Researcher: A helix-borne tryptophan, with a histidine and several arginines nearby, marks this site on the RAMA domain of the DNA methyltransferase CcrM from Brucella abortus biovar 1.

The target sequence is: LGKAELTVMTGKRAEPRVAFTSVMEAGLLRPGTVLCDERRRFAAIVRADGTLTANGEAGSIHRIGARVQGFDACNGWTFWHFEENGVLKPIDALRKIIREQMA

The starting antibody Fv is: VH: QVQLVQSGAEVKKPGASVKVSCKASGYSFLEHSLNWMRQAPGQGLEWMGWIEPDEEYTTYADKFQGRVTFTLDTSISTAYMELSRLRSDDTAVYYCARDSGIKSGGGQIFDIWGQGTLVTVSS VL: DVVMTQSPLSLPVTLGQPASISCRSSQSLLYSNGNSLLHWYLQKPGQSPQLLIYLASNRASGVPDRFSGSGSGTDFTLKISRVEAEDVGVYYCMQSLQFPATFGQGTKLEIK

The predicted pose of the binder on its target:
């Protein structure tokens, strides 16, 4: 195997990106779903365009997660939770489902 | 093994730009955000901002807004920090660090750090 | 910004003796889930920082049990039960509750 083949072999492990809109397109979250943090102190509503809305502001899962807490940074994948059969789960779990299906 | 390997030291003149690379190995690059810090000589650590790789969402500390850009090349698991219009007080060791992904309410815990990149800005 | 204040700033210790480092924040670091978002790092001479303690009291992977962290809210302590030669370096506390993340000034631990 030549240098190019070795480079391709190491590069082939690049994981596909999974944006929040991919979660919605897969039907795993619907517009109008309410997301909250793990202690149910903050809430946001999922919009059809893949943004969240809270307190009259719309933005990404990350921006709205930061804004509701009064922060400028937040990893929304782990901050926001959805409810499934009475159990709160981080939305990161939905991203992992999609990533596993792509494998 | 999990590691972050940064590009080598750079010497720059005021007004120039620098681009530091940070190559990840041993973990799923897209599942962890990356943060950039710097440490000026004789001073403490300063957080510059972060990037979430799935959405390429960036947040920059106010001090660096307008001068810093974080980018990714996910095909080679590499993050980049570019700082423009350099000044002598930008002389520092620059670090990338991975957020651990431990649930903490969206806050970050830096469990893996790059080895650091010295950037010297002198006239 | 949240100000993190460490004491002492210099800590000479005899090998085998205990060491204690204090970190105080200008605001509570207590998050709604009961965690304090306060973390400890060690920067050994010539190296980058490495994580020691996260969320005030949890040891990071590979960190010896002679290191322990305690505290909640605004007052935190890092303890080393028996200092070894490899523990030399600068210890930093960091908060990650509020933007921007901020670090203490550092405590330089030396063997005397």
């Amino acid at each position: 195997l030549g240098k190019a083949e070795l480079t391709v072999m190491t590069g082939k492990r690049a994981e596909p990106r999974v944006a929040f809109t991919s979660v919605m397109e897969a039907g795993l979250l619907r517009p109008g779903t309410v997301l909250c943090d793990e202690r149910r102190r903050f809430a946001a509503i999922v919009r059809a365009d893949g943004t969240l809305t809270a307190n009259g502001e719309a933005g990404s899962i990350h921006r709205i997660g930061a804004r509701v807490q009064g922060f400028d940074a937040c990893n929304g994948w782990t901050f926001w939770h959805f409810e499934e059969n009475g159990v709160l789960k981080p939305i990161d779990a939905l991203r992992k489902i999609i990533r596993e299906q792509m494998a | 093994q999990v590691q972050l390997v940064q590009s080598g030291a750079e010497v720059k003149k005021p007004g120039a730009s620098v681009k530091v690379s940070c190559k990840a190995s041993g973990y799923s690059f897209l599942e962890h955000s990356l943060n950039w810090m710097r440490q000026a000589p004789g001073q403490g650590l300063e957080w510059m901002g972060w990037i979430e790789p799935d959405e390429e969402y960036t947040t920059y500390a106010d001090k660096f807004q307008g001068r810093v850009t974080f980018t990714l090349d996910t095909s080679i698991s590499t993050a980049y920090m570019e700082l423009s219009r350099l000044r002598s007080d930008d002389t520092a060791v620059y670090y990338c660090a991975r957020d651990s992904g431990i649930k903490s309410g969206g806050g970050q815990i830096f469990d893996i750090w790059g080895q650091g990149t010295l950037v010297t800005v002198s006239s | 910004d949240v100000v993190m204040t460490q004491s002492p700033l210099s800590l000479p210790v005899t090998l085998g003796q205990p060491a204690s480092i204090s970190c105080r924040s200008s605001q509570s670091l207590l998050y709604s889930n009961g965690n304090s978002l306060l973390h400890w790092y060690l920067q050994k001479p010539g190296q980058s920082p490495q994580l020691l303690i996260y969320l005030a009291s949890n040891r990071a992977s590979g960190v010896p049990d002679r290191f322990s962290g305690s505290g909640s809210g605004t007052d935190f302590t890092l303890k080393i039960s028996r200092v070894e030669a490899e523990d030399v370096g600068v210890y930093y506390c960091m908060q990650s509750l509020q933007f921007p993340a901020t670090f203490g000034q550092g405590t330089k631990l030396e063997i005397k």

How do they meet?

Modeller: Every structure and outcome here reflects a prediction model's view rather than an experiment. Numbering is sequential along each chain; HC and LC mark the binder's heavy and light chains, and unprefixed residues are the target's.

An acidic CDR-H2 faces the arginines. HC Glu52 hydrogen-bonds to that tryptophan, Trp77, and forms a salt bridge with Arg95. HC Asp54 pairs with Arg95 and Arg99, and HC Glu56 with Arg17. CDR-L3 rests against Phe71, Asp72 and Ala73.

Researcher: How does the first candidate, HC E52D with HC Q108E, fare?

Modeller: It is far less likely to bind, by the model, so the start remains the incumbent. HC Glu52 engages His62, Trp77 and Arg95, while HC Gln108 in CDR-H3 has no regular partner. The candidate has no reliable placement, so contacts cannot explain the drop.

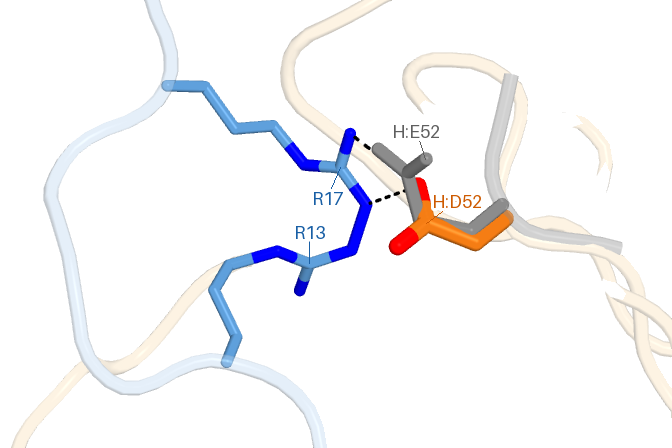
HC E52D near target Arg13 and Arg17, with the old binder laid onto the new pose, the old side chain gray, the new orange and target residues blue. Only one of the repeated predictions is pictured each time, with dashes for its possible hydrogen bonds; the text goes by what most predictions agree on, which may be fewer bonds.

Researcher: What about HC E52D with HC P53L?

Modeller: This pair is computed to be favorable and becomes the incumbent. The shorter HC Asp52 keeps the Arg95 salt bridge and Trp77 hydrogen bond, and adds a hydrogen bond to His62. HC Leu53 only grazes Arg17, as proline does. Removing proline may let the loop accommodate the shorter acid, though neither substitution is tested alone.

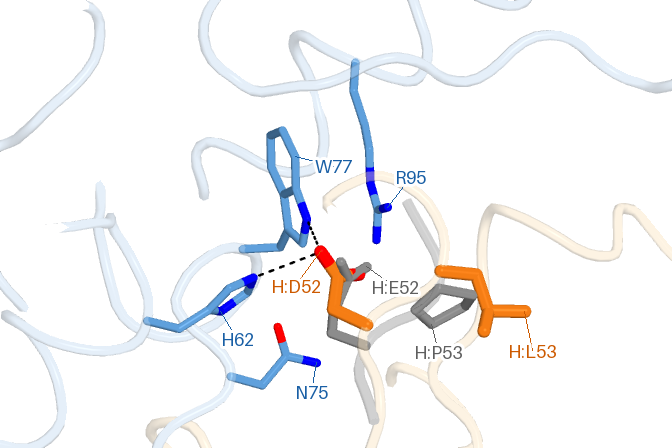
HC E52D and P53L with target His62, Asn75, Trp77 and Arg95.

Researcher: And HC Q108E with LC L30Q?

Modeller: Predicted binding is essentially unchanged, and the incumbent stays. HC Glu108 brushes Asn75, while LC position 30 in CDR-L1 has no steady partner either way. Elsewhere, the His62 hydrogen bond passes from HC Asp52 to HC Glu55.

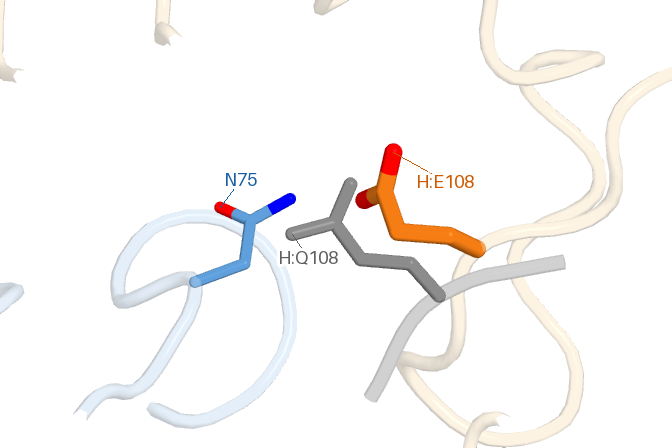
HC Q108E with target Asn75.

Researcher: What comes of HC E31Y with HC G106L?

Modeller: A weaker binder is expected, so both are dropped. In CDR-H1, HC Tyr31 still lies against Arg99 and removes a like-charge encounter with Glu15, but gives up glutamate's salt bridge to Arg99. In CDR-H3, HC Leu106 touches Thr78, whereas glycine makes a backbone-to-backbone hydrogen bond with Asn75. The added bulk may not repay those polar losses.

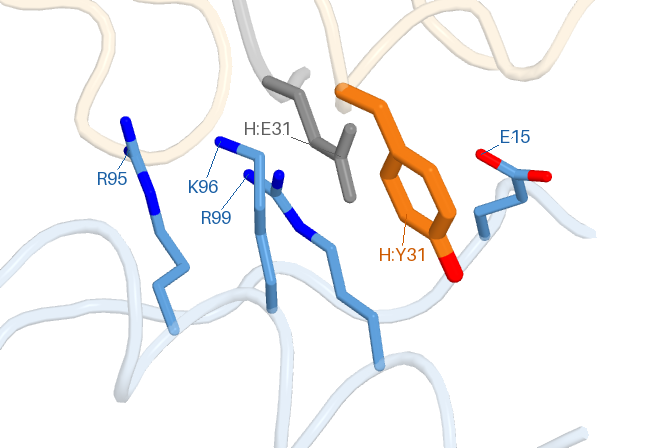
HC E31Y with target Glu15, Arg95, Lys96 and Arg99.

Researcher: How about HC Y57S with HC K103Y?

Modeller: The computed effect is neutral, leaving the incumbent in place. HC Ser57 loses most of tyrosine's contact with Ser60 and His62. In CDR-H3, HC Tyr103 trades lysine's salt bridge with Glu38 for a hydrogen bond and reaches Thr78. Gains and losses may cancel.

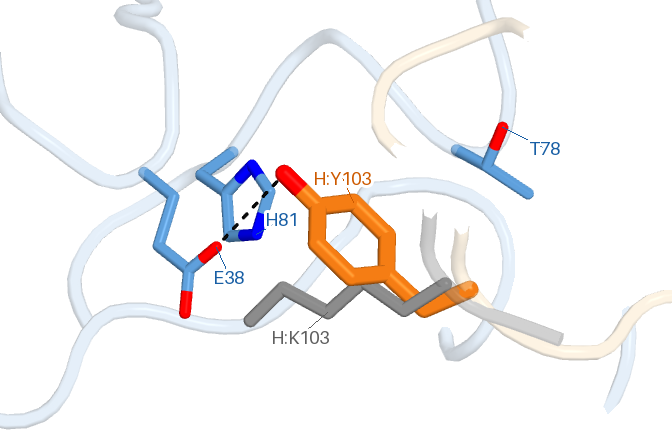
HC K103Y with target Glu38, Thr78 and His81.

Researcher: What does HC D111E with LC G34D do?

Modeller: It is predicted to stabilize the complex, and both substitutions carry forward. LC Asp34 in CDR-L1 forms a salt bridge with Arg39, where glycine has no lasting contact. HC position 111 in CDR-H3 stays off the target. The new charge pair is a plausible cause, but it is not isolated, and HC Glu55 also gains hydrogen bonds to His62 and Trp77.

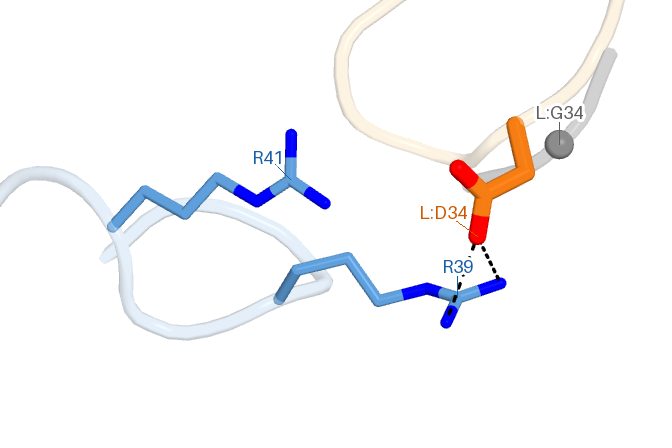
LC G34D with target Arg39 and Arg41.

Researcher: Suppose CDR-H2 takes HC L53P, E55D and E56D together.

Modeller: That is computed to be strongly unfavorable and is set aside. In the incumbent, HC Glu55 reaches His62 and Trp77, and HC Glu56 pairs with Arg17. Shortening both acids while restoring a rigid proline could spoil their reach, but the resulting pose is too uncertain to tell.

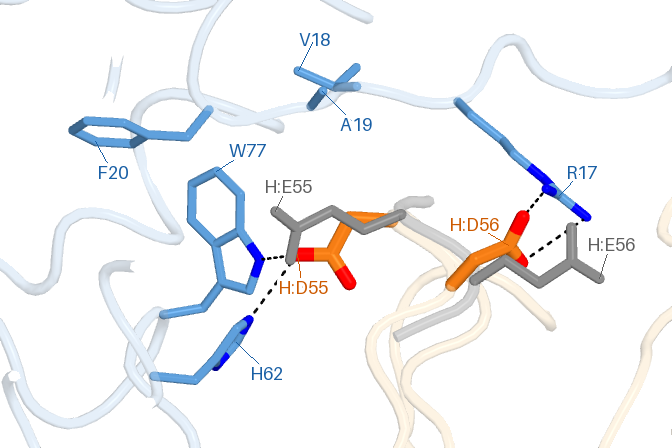
HC E55D and E56D with target Arg17, Ala19, Phe20, His62 and Trp77.

Researcher: And HC D54K with HC E55F, in the same loop?

Modeller: By the model, binding becomes far less likely, and the incumbent stands. No dependable pose emerges. Lysine puts a positive charge where HC Asp54 pairs with Arg95 and Arg99, and phenylalanine cannot supply the side-chain hydrogen bonds of HC Glu55. Either could be responsible.

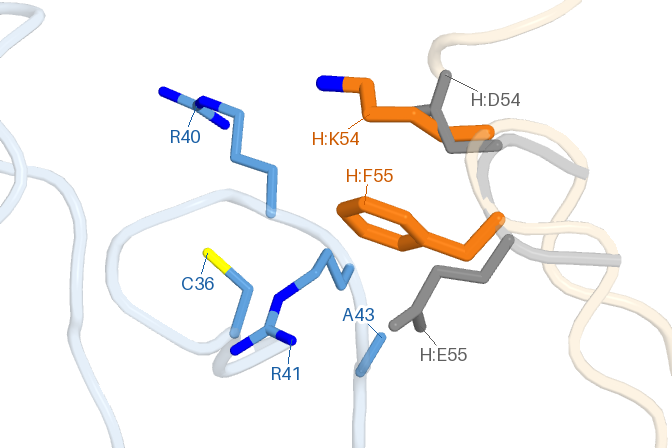
HC D54K and E55F near target Cys36, Arg40, Arg41 and Ala43, with the old binder laid onto the new pose.

Researcher: What happens with HC F110L and LC A101L?

Modeller: The candidate is expected to bind about as well as the incumbent and is not kept. These CDR-H3 and CDR-L3 positions make no consistent target contact before or after, which may explain the indifference.

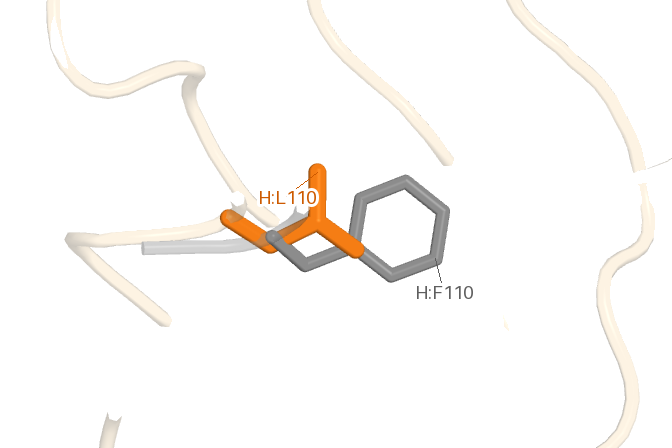
HC F110L, with no target residue close enough to draw.

Researcher: How does HC E55D with LC D34G compare?

Modeller: It is predicted to destabilize the complex, so neither is adopted. HC Asp55 still hydrogen-bonds to His62 and Trp77 but no longer nestles against Ala19 and Trp77, and the pose shifts. LC Gly34 gives up the Arg39 salt bridge. Both the shorter reach and the missing charge may contribute.

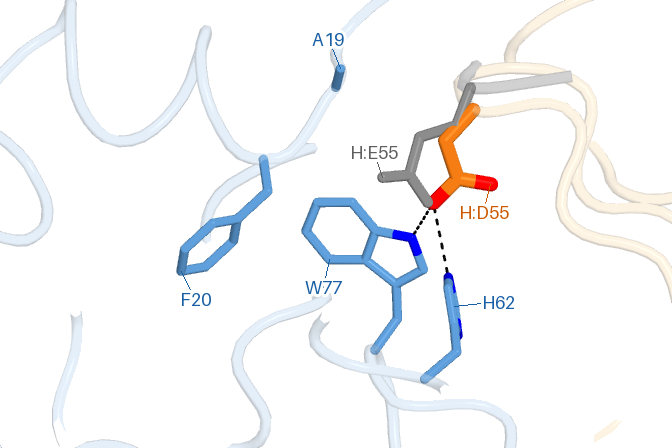
HC E55D with target Ala19, Phe20, His62 and Trp77.

Researcher: What about HC S28M with LC F99Y?

Modeller: This is expected to be a weaker binder, and the incumbent remains. In CDR-H1, HC Met28 replaces serine's hydrogen bond to Glu15 with packing against Met9 and Glu15. In CDR-L3, LC Tyr99 keeps Ala73 and Cys74 and adds Asn75. Hydrogen bonds also disappear elsewhere, including HC Glu55 to Trp77, so the extra packing may come at a polar cost.

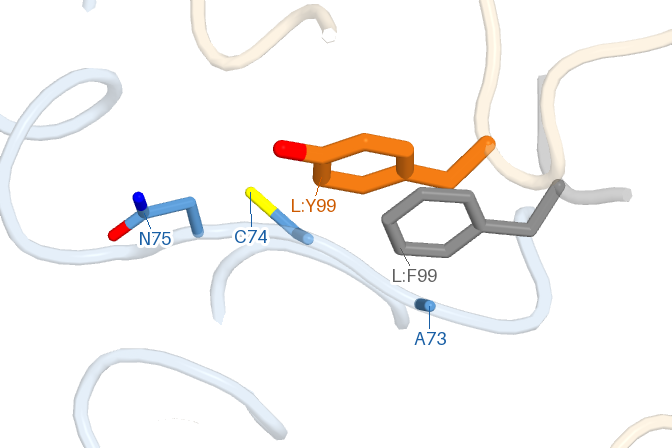
LC F99Y with target Ala73, Cys74 and Asn75.

Researcher: And HC D52E, HC L53P and LC D34G together?

Modeller: A large destabilization is predicted, so the incumbent holds. Restoring these starting residues lengthens the acid that pairs with Arg95, returns proline beside it and removes the partner of Arg39. With no trustworthy pose, the damage cannot be apportioned.

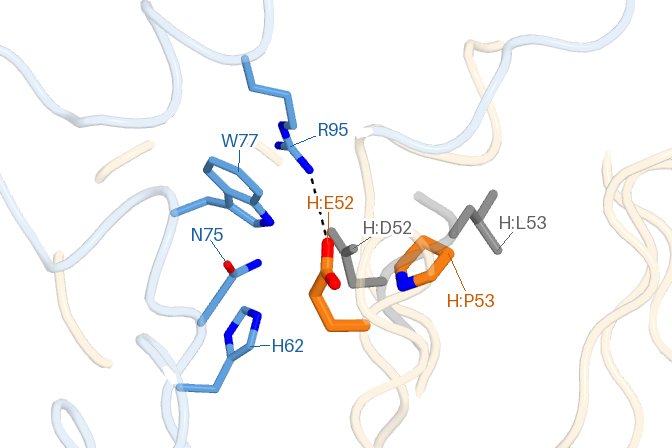
HC D52E and L53P with target His62, Asn75, Trp77 and Arg95.

Researcher: How do HC G107A, LC S32N and LC N33K fare?

Modeller: The candidate is more likely to bind, by the model, and becomes the incumbent. In CDR-L1, LC Ser32 only skims Asp37 and Arg39, whereas LC Asn32 takes over the Glu38 hydrogen bond and packing from LC Asn33. Neither LC Lys33 nor HC Ala107 in CDR-H3 has a steady partner. LC Tyr31 gains a hydrogen bond to His81, suggesting a better-seated loop, though no single substitution can be credited.

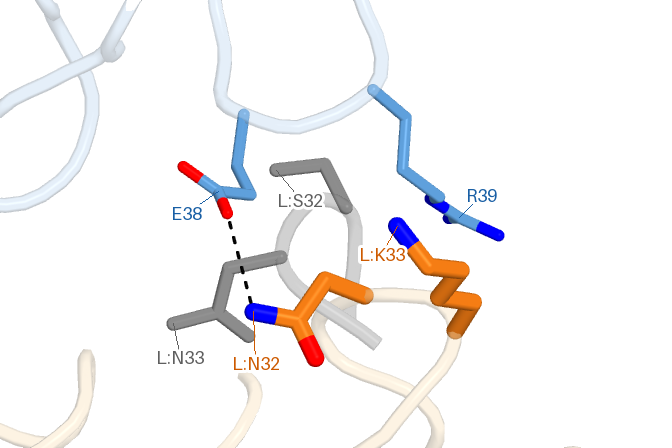
LC S32N and N33K near target Glu38 and Arg39, with the old binder laid onto the new pose.

Researcher: What of HC D99N with HC A107S?

Modeller: The pair is computed to be unfavorable and is discarded. Neither CDR-H3 position holds the target before or after. Elsewhere, LC Tyr31 loses its hydrogen bond to His81, and the HC Leu30 backbone its bond to Arg99, so the effect is probably indirect.

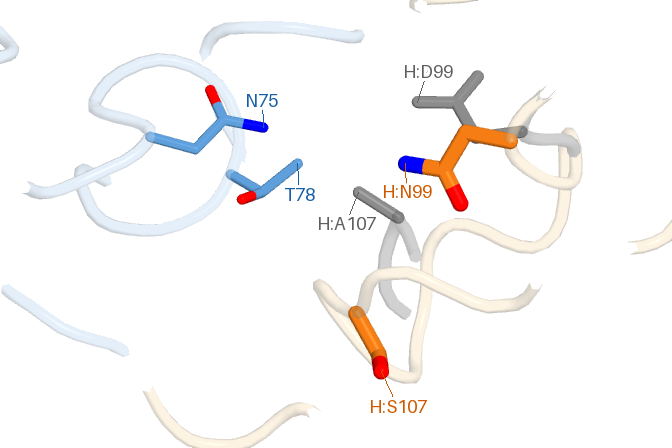
HC D99N and A107S with target Asn75 and Thr78.

Researcher: Which design is best overall?

Modeller: The one carrying HC E52D, P53L, G107A and D111E with LC S32N, N33K and G34D. It is expected to be a much stronger binder than the start, with moderate confidence in its modelled interface.

Its sequence is: VH: QVQLVQSGAEVKKPGASVKVSCKASGYSFLEHSLNWMRQAPGQGLEWMGWIDLDEEYTTYADKFQGRVTFTLDTSISTAYMELSRLRSDDTAVYYCARDSGIKSGGAQIFEIWGQGTLVTVSS VL: DVVMTQSPLSLPVTLGQPASISCRSSQSLLYNKDNSLLHWYLQKPGQSPQLLIYLASNRASGVPDRFSGSGSGTDFTLKISRVEAEDVGVYYCMQSLQFPATFGQGTKLEIK

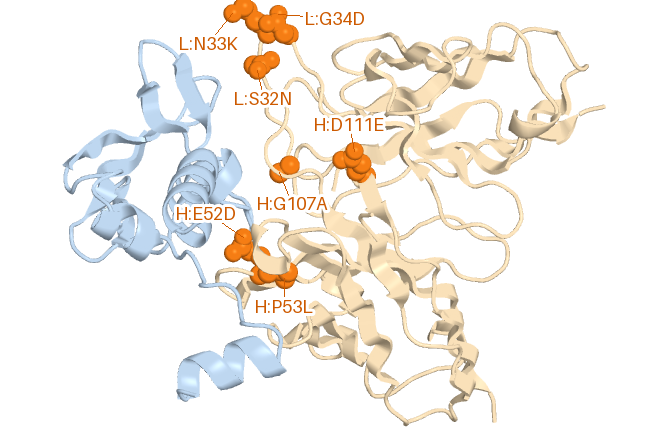
The whole final complex, with the target pale blue, the binder pale orange and side chains that differ from the start as orange spheres.

Researcher: What does this target want from a binder?

Modeller: The predictions favor an acidic CDR-H2: HC Asp52 against Arg95, HC Asp54 against Arg95 and Arg99, and HC Glu56 against Arg17, with leucine at HC 53. HC Glu55 has the length both to hydrogen-bond with His62 and Trp77 and to lie against Ala19.

Around that core, they favor hydrogen-bonding side chains: HC Ser28 for Glu15, LC Tyr31 for His81 and LC Asn32 for Glu38. Aromatic HC Trp50 and LC Phe99 cover the stretch from Ala73 to Asn75. An acid at LC 34 accompanies a gain, although its Arg39 salt bridge is not among the final contacts.

They disfavor candidates that strip the acids from HC 54 and 55, shorten HC Glu55, restore HC Pro53, or trade polar CDR-H1 contacts for bulk. Each of those changes comes with others, so these cautions apply most firmly to the combinations tried.